The target is a protein from Methanosarcinaceae annotated as Pathogenicity locus, or possibly one domain of it.

Target sequence: MSGSKKEETLKELMQMPGFGKKSAEQLWDLGIRSISELKERDPELMYLELIDLRGRHIDRCVLYGFREAVYYASHKNPEPDLLKWWNWSDKNMEKKKNEKK

The starting design is a helical minibinder of 85 residues: SEYEEFKDFIEELKEEQGLTSEEAFVSILANQDFNKEEQEVMIELLQDELGLSKKQAKEVIKFVVENEDKDTKEDLKKMFKKFLN

Structure prediction before any mutation:
């Protein structure tokens, strides 16, 4: 019953490029229940919240996936290169700021 | 290419977070999901950047794919320690 609801949610979240079981579970743990809910979330705060929930260090590349997910949810026509989670690294975030004034 | 993008990303993790190559690969493999193309790229990078054989690199990726719902970080560290020594 609750597993069926969770499975439906995970299936939706896994529609996002690069999102498989691990990534979708992370979003579920943060209380995310649909892609559209990500539009209102701050990926930096999501990362900190996940650390608090898990009670341990979480590798920073998890944050990069959250950045991609919020971007995906916020754009009707997302750019293909921005659907690659590694392009949301800290260095790439600086490049985006400098290119998009 | 995805190979060059992943390679650059690995170097960024090493530089920005003070990680060894091994630690950077563990970080990526333990936390991310990979489609078939990305798996092939990672198999090549494991060989080129860590010096694993193709068989060893495939074993690592197979383990990650087969354990996508588990915390594999410590297991990956053990596999790399075994393969690199």
């Amino acid at each position: 019953m609750s597993g069926s609801k969770k499975e439906e949610t995970l299936k939706e979240l896994m529609q996002m490029p690069g999102f498989g079981k691990k990534s979708a579970e992370q979003l579920w743990d943060l209380g995310i229940r649909s892609i559209s809910e990500l539009k209102e979330r701050d990926p930096e705060l999501m990362y900190l919240e996940l650390i608090d929930l898990r009670g341990r260090h979480i590798d920073r590349c998890v944050l990069y996936g959250f950045r991609e997910a919020v971007y995906y949810a916020s754009h009707k026509n997302p750019e293909p290169d921005l659907l690659k989670w590694w392009n949301w690294s800290d260095k790439n975030m600086e490049k985006k700021k400098n290119e998009k004034k | 290419s995805e190979y060059e993008e992943f390679k650059d990303f690995i170097e960024e993790l090493k530089e920005e977070q003070g990680l060894t190559s091994e630690e950077a690969f563990v970080s990526i493999l333990a936390n991310q999901d990979f489609n078939k193309e990305e798996q092939e790229v990672m198999i090549e990078l494991l060989q080129d950047e860590l010096g694993l054989s193709k068989k060893q690199a495939k074993e690592v990726i197979k383990f990650v794919v087969e354990n996508e719902d588990k915390d594999t970080k410590e297991d990956l560290k053990k596999m790399f320690k075994k393969f690199l020594n």

The site on the target includes an aromatic patch formed by Y64, W85 and W86, a stretch around the acidic D59, and a loop leading into a helix at K21 and K22. All structures and effects on binding described here come from computation rather than experiment.

## Design 1: E2F

E2, in the binder's first helix, only grazes target W86. What does a phenylalanine do here?

Prediction: By the model, binding is about as likely as before, so the starting sequence remains the working design. F2 rests against W86, while binder E12 loses a hydrogen bond to the backbone of target D90. Gain and loss may cancel.

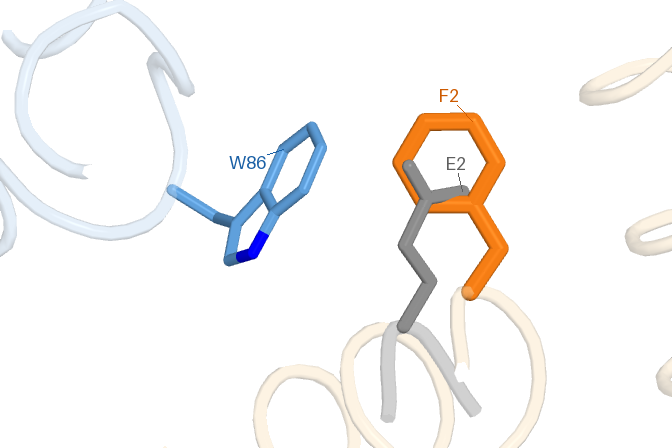
E2F beside target W86, with the old side chain gray, the new one orange and the target residue blue. Throughout, dashed lines are the polar contacts of just the one model drawn; a bond that most other predictions lack is treated as absent in the text.

## Design 2: E5V

Binder E5 forms a salt bridge with target K84, and both touches and hydrogen-bonds to target W86. How does valine compare?

Prediction: This design is less likely to bind and is set aside. V5 still touches W86 but can make neither polar interaction, which probably accounts for the drop. Binder D71 also loses its salt bridge with target R56.

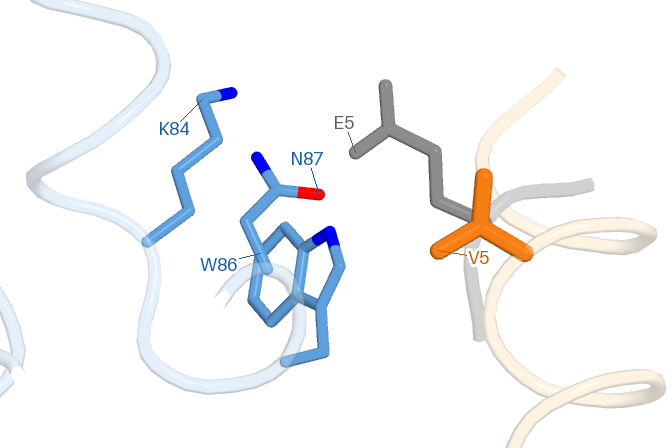
E5V with target K84, W86 and N87.

## Design 3: E5L

What if the same E5, with its links to target K84 and W86, becomes the longer leucine?

Prediction: Binding is again less likely, and E5 stays. L5 only brushes target W86 and N87, and the same two salt bridges disappear. Both replacements suggest that hydrophobic bulk cannot stand in for this glutamate's polar contacts.

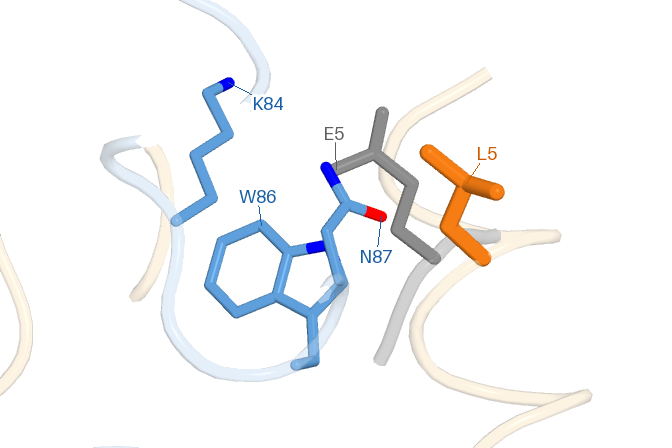
E5L near target K84, W86 and N87.

## Design 4: S27K

S27, in the binder's second helix, lies against target D59. What follows from placing lysine beside this acid?

Prediction: The model finds the design far less likely to bind, so S27 is retained. K27 does form a salt bridge with D59, but binder N31 loses its hydrogen bond to that residue, and binder Q17 loses contact with target R60. The long side chain may disturb an arrangement worth more than the new charge pair.

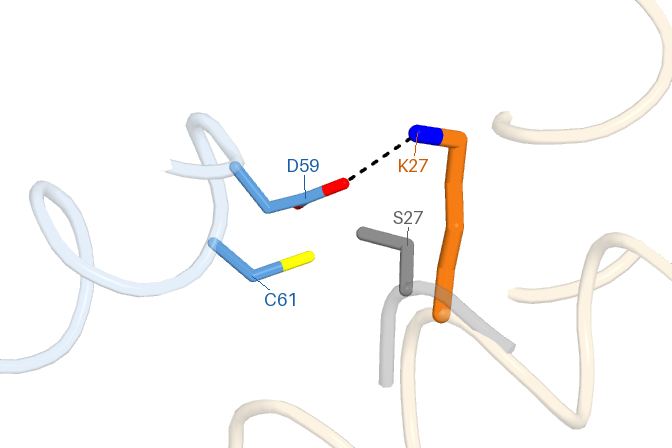
S27K with target D59 and C61.

## Design 5: V64D

V64, in the binder's fourth helix, makes only glancing contact with target K22. How does aspartate fare?

Prediction: The design is more likely to bind and becomes the working design. D64 forms a salt bridge with K22, and binder residues 31 to 33 gain hydrogen bonds to target Q26, K22 and K21. Giving the lysine an opposite charge plausibly helps settle this whole region.

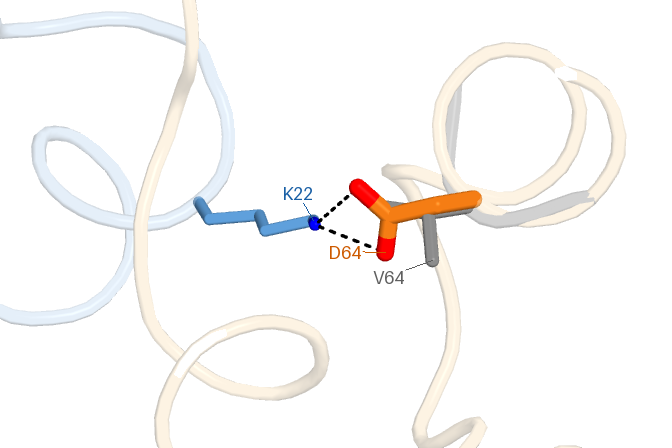
V64D beside target K22.

## Design 6: D64E

Binder D64 now pairs with target K22. Does it matter if the same charge comes from glutamate?

Prediction: Binding becomes less likely, so D64 stays. E64 keeps the salt bridge and also lies against K22, so the contacts do not explain the decline. One possibility is that the longer, more flexible side chain costs more to hold in place.

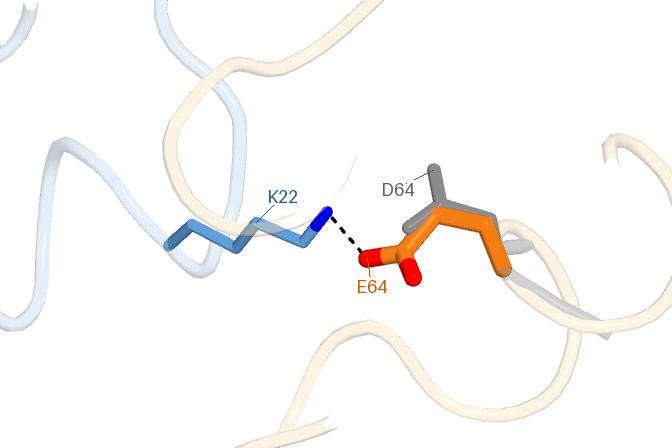
D64E beside target K22.

## Design 7: N31Y

N31, in the binder's second helix, hydrogen-bonds to target D59 and touches both it and V62, while its backbone bonds to target Q26. What does tyrosine change?

Prediction: By the model, this design is less likely to bind, and it is dropped. Y31 keeps the backbone bond and extends its packing to target I58, but loses the hydrogen bond to D59. Although binder S27 picks up a bond to D59, the compact amide seems better suited here than a large ring.

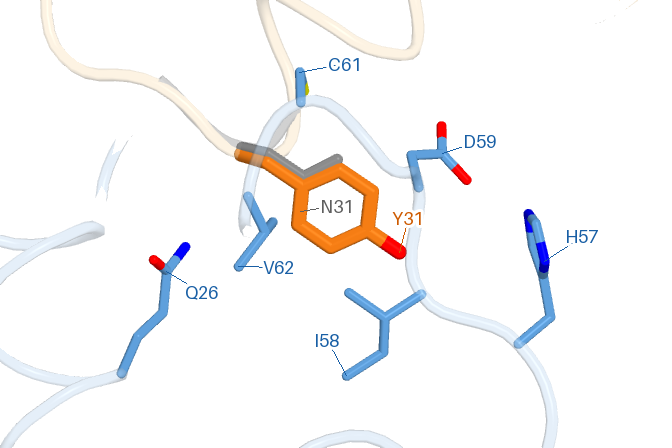
N31Y among target Q26, I58, D59 and V62.

## Design 8: E2L

The working design still has E2, at the fringe of target W86. What happens with leucine?

Prediction: The replacement makes binding more likely and joins V64D in the working design. L2 settles against W86, while binder E5 stops packing there. Leucine may suit the tryptophan's surface, though phenylalanine also reached it without benefit, so contact alone is an incomplete explanation.

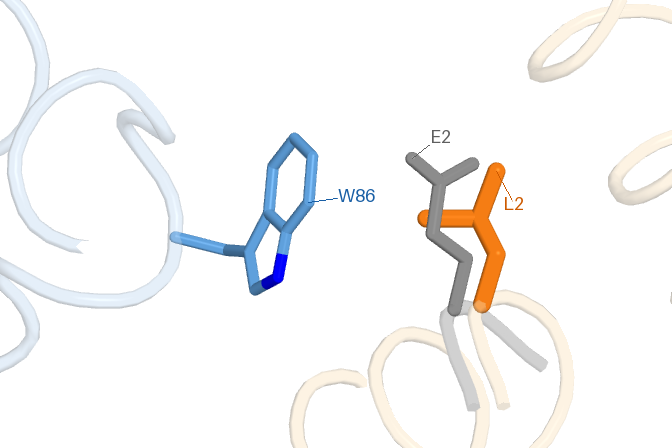
E2L next to target W86.

## Design 9: E12I

E12, in the binder's first helix, hydrogen-bonds to target S89 and the backbone of K91, and also rests against K91. How does isoleucine compare?

Prediction: The likelihood of binding is essentially unchanged, and the working design keeps E12. I12 retains only the packing against K91, but binder E16 gains a hydrogen bond to target Y64 and contact with D90, which may offset the lost bonds.

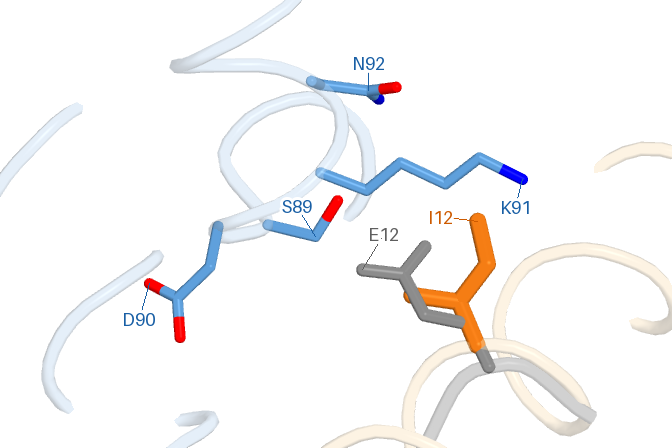
E12I with target S89, D90, K91 and N92.

## Design 10: F9L

F9, in the binder's first helix, sits against target Y64, W85, W86 and S89. What comes of exchanging its ring for leucine?

Prediction: The model rates the design more likely to bind, and F9L is carried forward. L9 still touches all three aromatic residues. Binder L13 now reaches target Y64, and binder E15 forms a salt bridge with target K91. The smaller side chain may let the helix fit more closely.

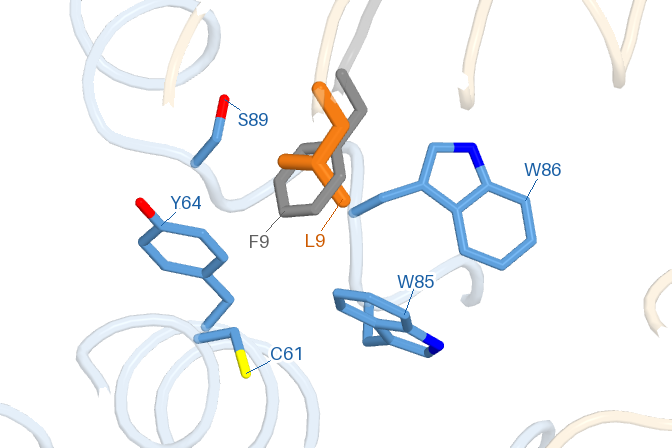
F9L among target Y64, W85, W86 and S89.

## Design 11: Q32V

Binder loop residue Q32 hydrogen-bonds to the backbone of target C61, touches target W85, and bonds through its own backbone to target K22. What is the effect of valine?

Prediction: Binding is less likely, so Q32 remains. V32 keeps the W85 contact but neither hydrogen bond, and neighboring backbone bonds rearrange. Glutamine probably anchors the loop in a way that a short, branched, nonpolar side chain cannot.

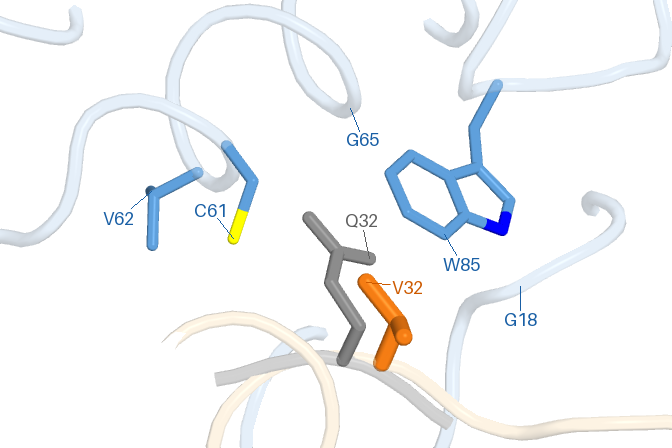
Q32V with target G18, C61 and W85.

## Design 12: L29W

L29, in the binder's second helix, meets the target through a hydrogen bond from its backbone to K22. How does tryptophan fare in its place?

Prediction: This design is far less likely to bind and is discarded. W29 preserves the bond, but binder Q32 and E68 lose their contacts with target K22. Those losses seem modest for so large an effect, and the bulky ring may also disturb the binder's own packing.

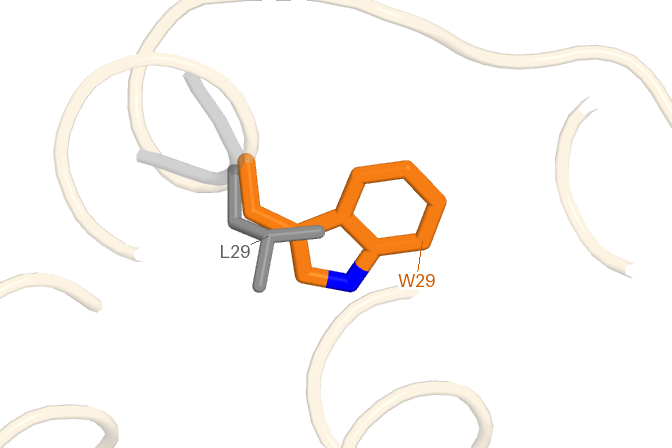
L29W, with no target residue close enough to be drawn.

## Design 13: E12Y

Binder E12 now hydrogen-bonds to target S89 and the backbones of D90 and K91, touching K91 and lying near D90's negative charge. What does tyrosine do here?

Prediction: The model makes binding less likely, and E12 is kept. Y12 lies against S89 and K91 without the hydrogen bonds. Binder L9 and L13 lose contact with target Y64, and binder E15 loses its salt bridge. Since isoleucine was tolerated in an earlier working design, these wider losses may matter more than the missing bonds.

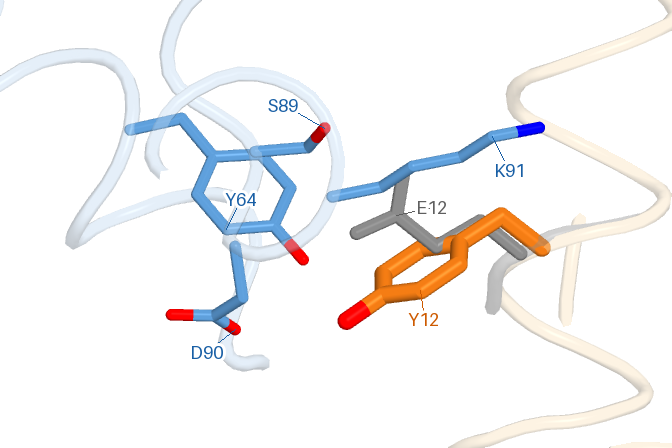
E12Y near target Y64, S89, D90 and K91.

## Design 14: L2S

Binder L2 rests on target W86. What happens when it becomes a small, polar serine?

Prediction: The design is about equally likely to bind, and L2 stays. S2 scarcely reaches W86 and binder L9 loses contact with it, while binder E5 resumes packing there. Direct packing from position 2 thus appears dispensable, and the contacts do not fully explain leucine's earlier gain.

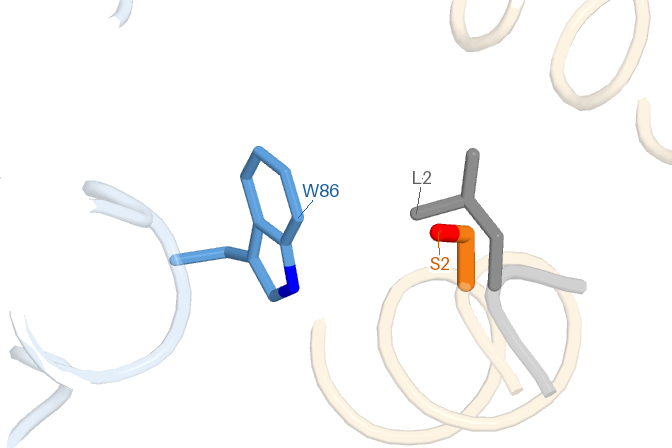
L2S beside target W86.

## Design 15: E38Y

E38, in the binder's third helix, also touches target W86. How does a tyrosine at this position compare?

Prediction: With tyrosine, binding is less likely, so the replacement is left behind. Y38 still touches W86, while binder I28 loses contact with target C61. The ring may shift nearby packing, but the contacts offer no firm explanation.

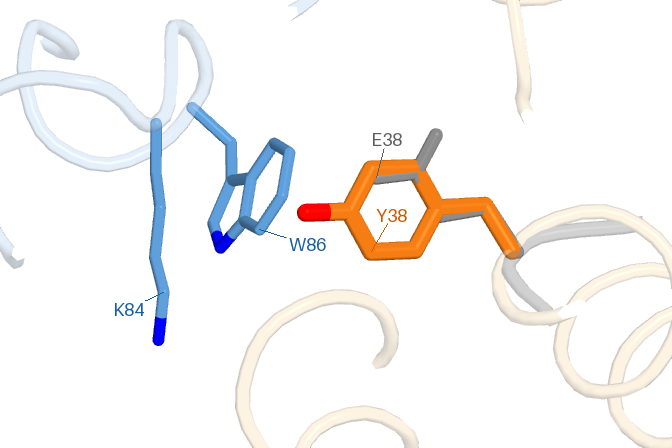
E38Y with target K84 and W86.

## Design 16: D69Q

D69, in a binder loop, lies just within reach of target K21. What follows from replacing it with neutral glutamine?

Prediction: By the model, binding is about as likely either way, and D69 remains. Q69 is similarly peripheral, which suggests that the charge here contributes little.

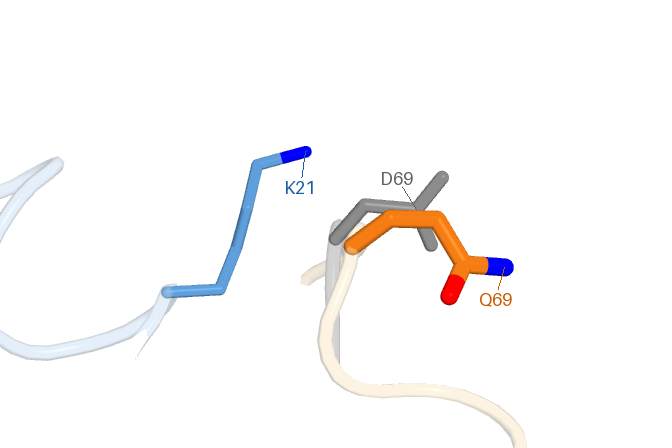
D69Q near target K21.

## Design 17: E68D

E68, in the same binder loop, lies against target K21 and K22. What does shortening it to aspartate do?

Prediction: The likelihood of binding holds steady, and the working design keeps E68. D68 preserves the charge and both contacts, probably explaining why the difference in length is tolerated.

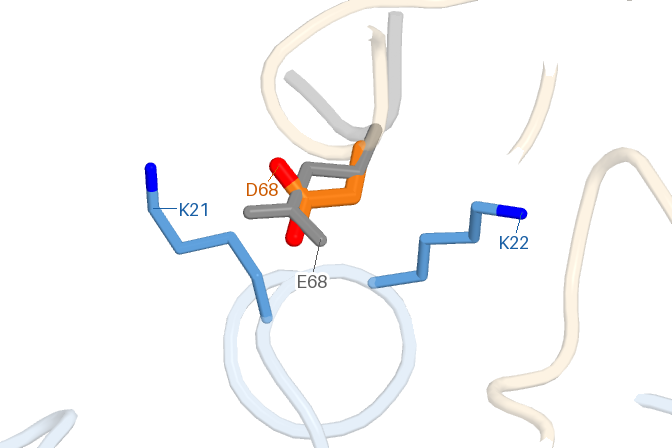
E68D beside target K21 and K22.

## What the target wants

The best design overall carries E2L, F9L and V64D, and by the model it is far more likely to bind than the starting design. Its interface is predicted with confidence.

Final sequence: SLYEEFKDLIEELKEEQGLTSEEAFVSILANQDFNKEEQEVMIELLQDELGLSKKQAKEVIKFDVENEDKDTKEDLKKMFKKFLN

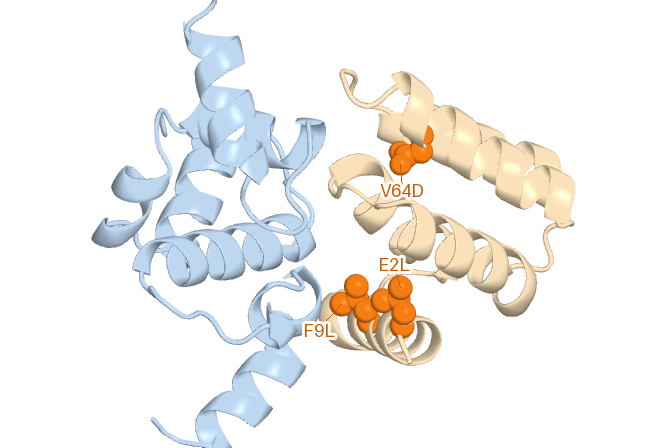
The final complex, with the target pale blue, the binder pale orange and the side chains that differ from the start as orange spheres.

At the target's aromatic patch, the predictions favor leucine over phenylalanine at binder position 9, with binder F6, L13, I28 and F34 supplying further hydrophobic contact. Around its edge, they favor glutamate at binder position 5, which hydrogen-bonds to target W86, and at position 38. Position 2 accepts leucine or serine, and position 12 accepts glutamate or, in the one design tried, isoleucine.

Around target D59 and C61, the predictions favor the binder's polar S27, N31 and Q32, while binder D33 hydrogen-bonds along the backbone of target G20 to S23. Target K22 is best served by aspartate at binder position 64, ahead of valine or glutamate. Binder E15, D71 and K73 add salt bridges to target K91, R56 and D59, respectively.

The predictions argue most strongly against lysine at binder position 27 and tryptophan at 29. They also disfavor tyrosine at 12, 31 or 38, and the nonpolar replacements tried at 5 and 32. Overall, they favor side chains of modest size that add contact while preserving the surrounding hydrogen bonds.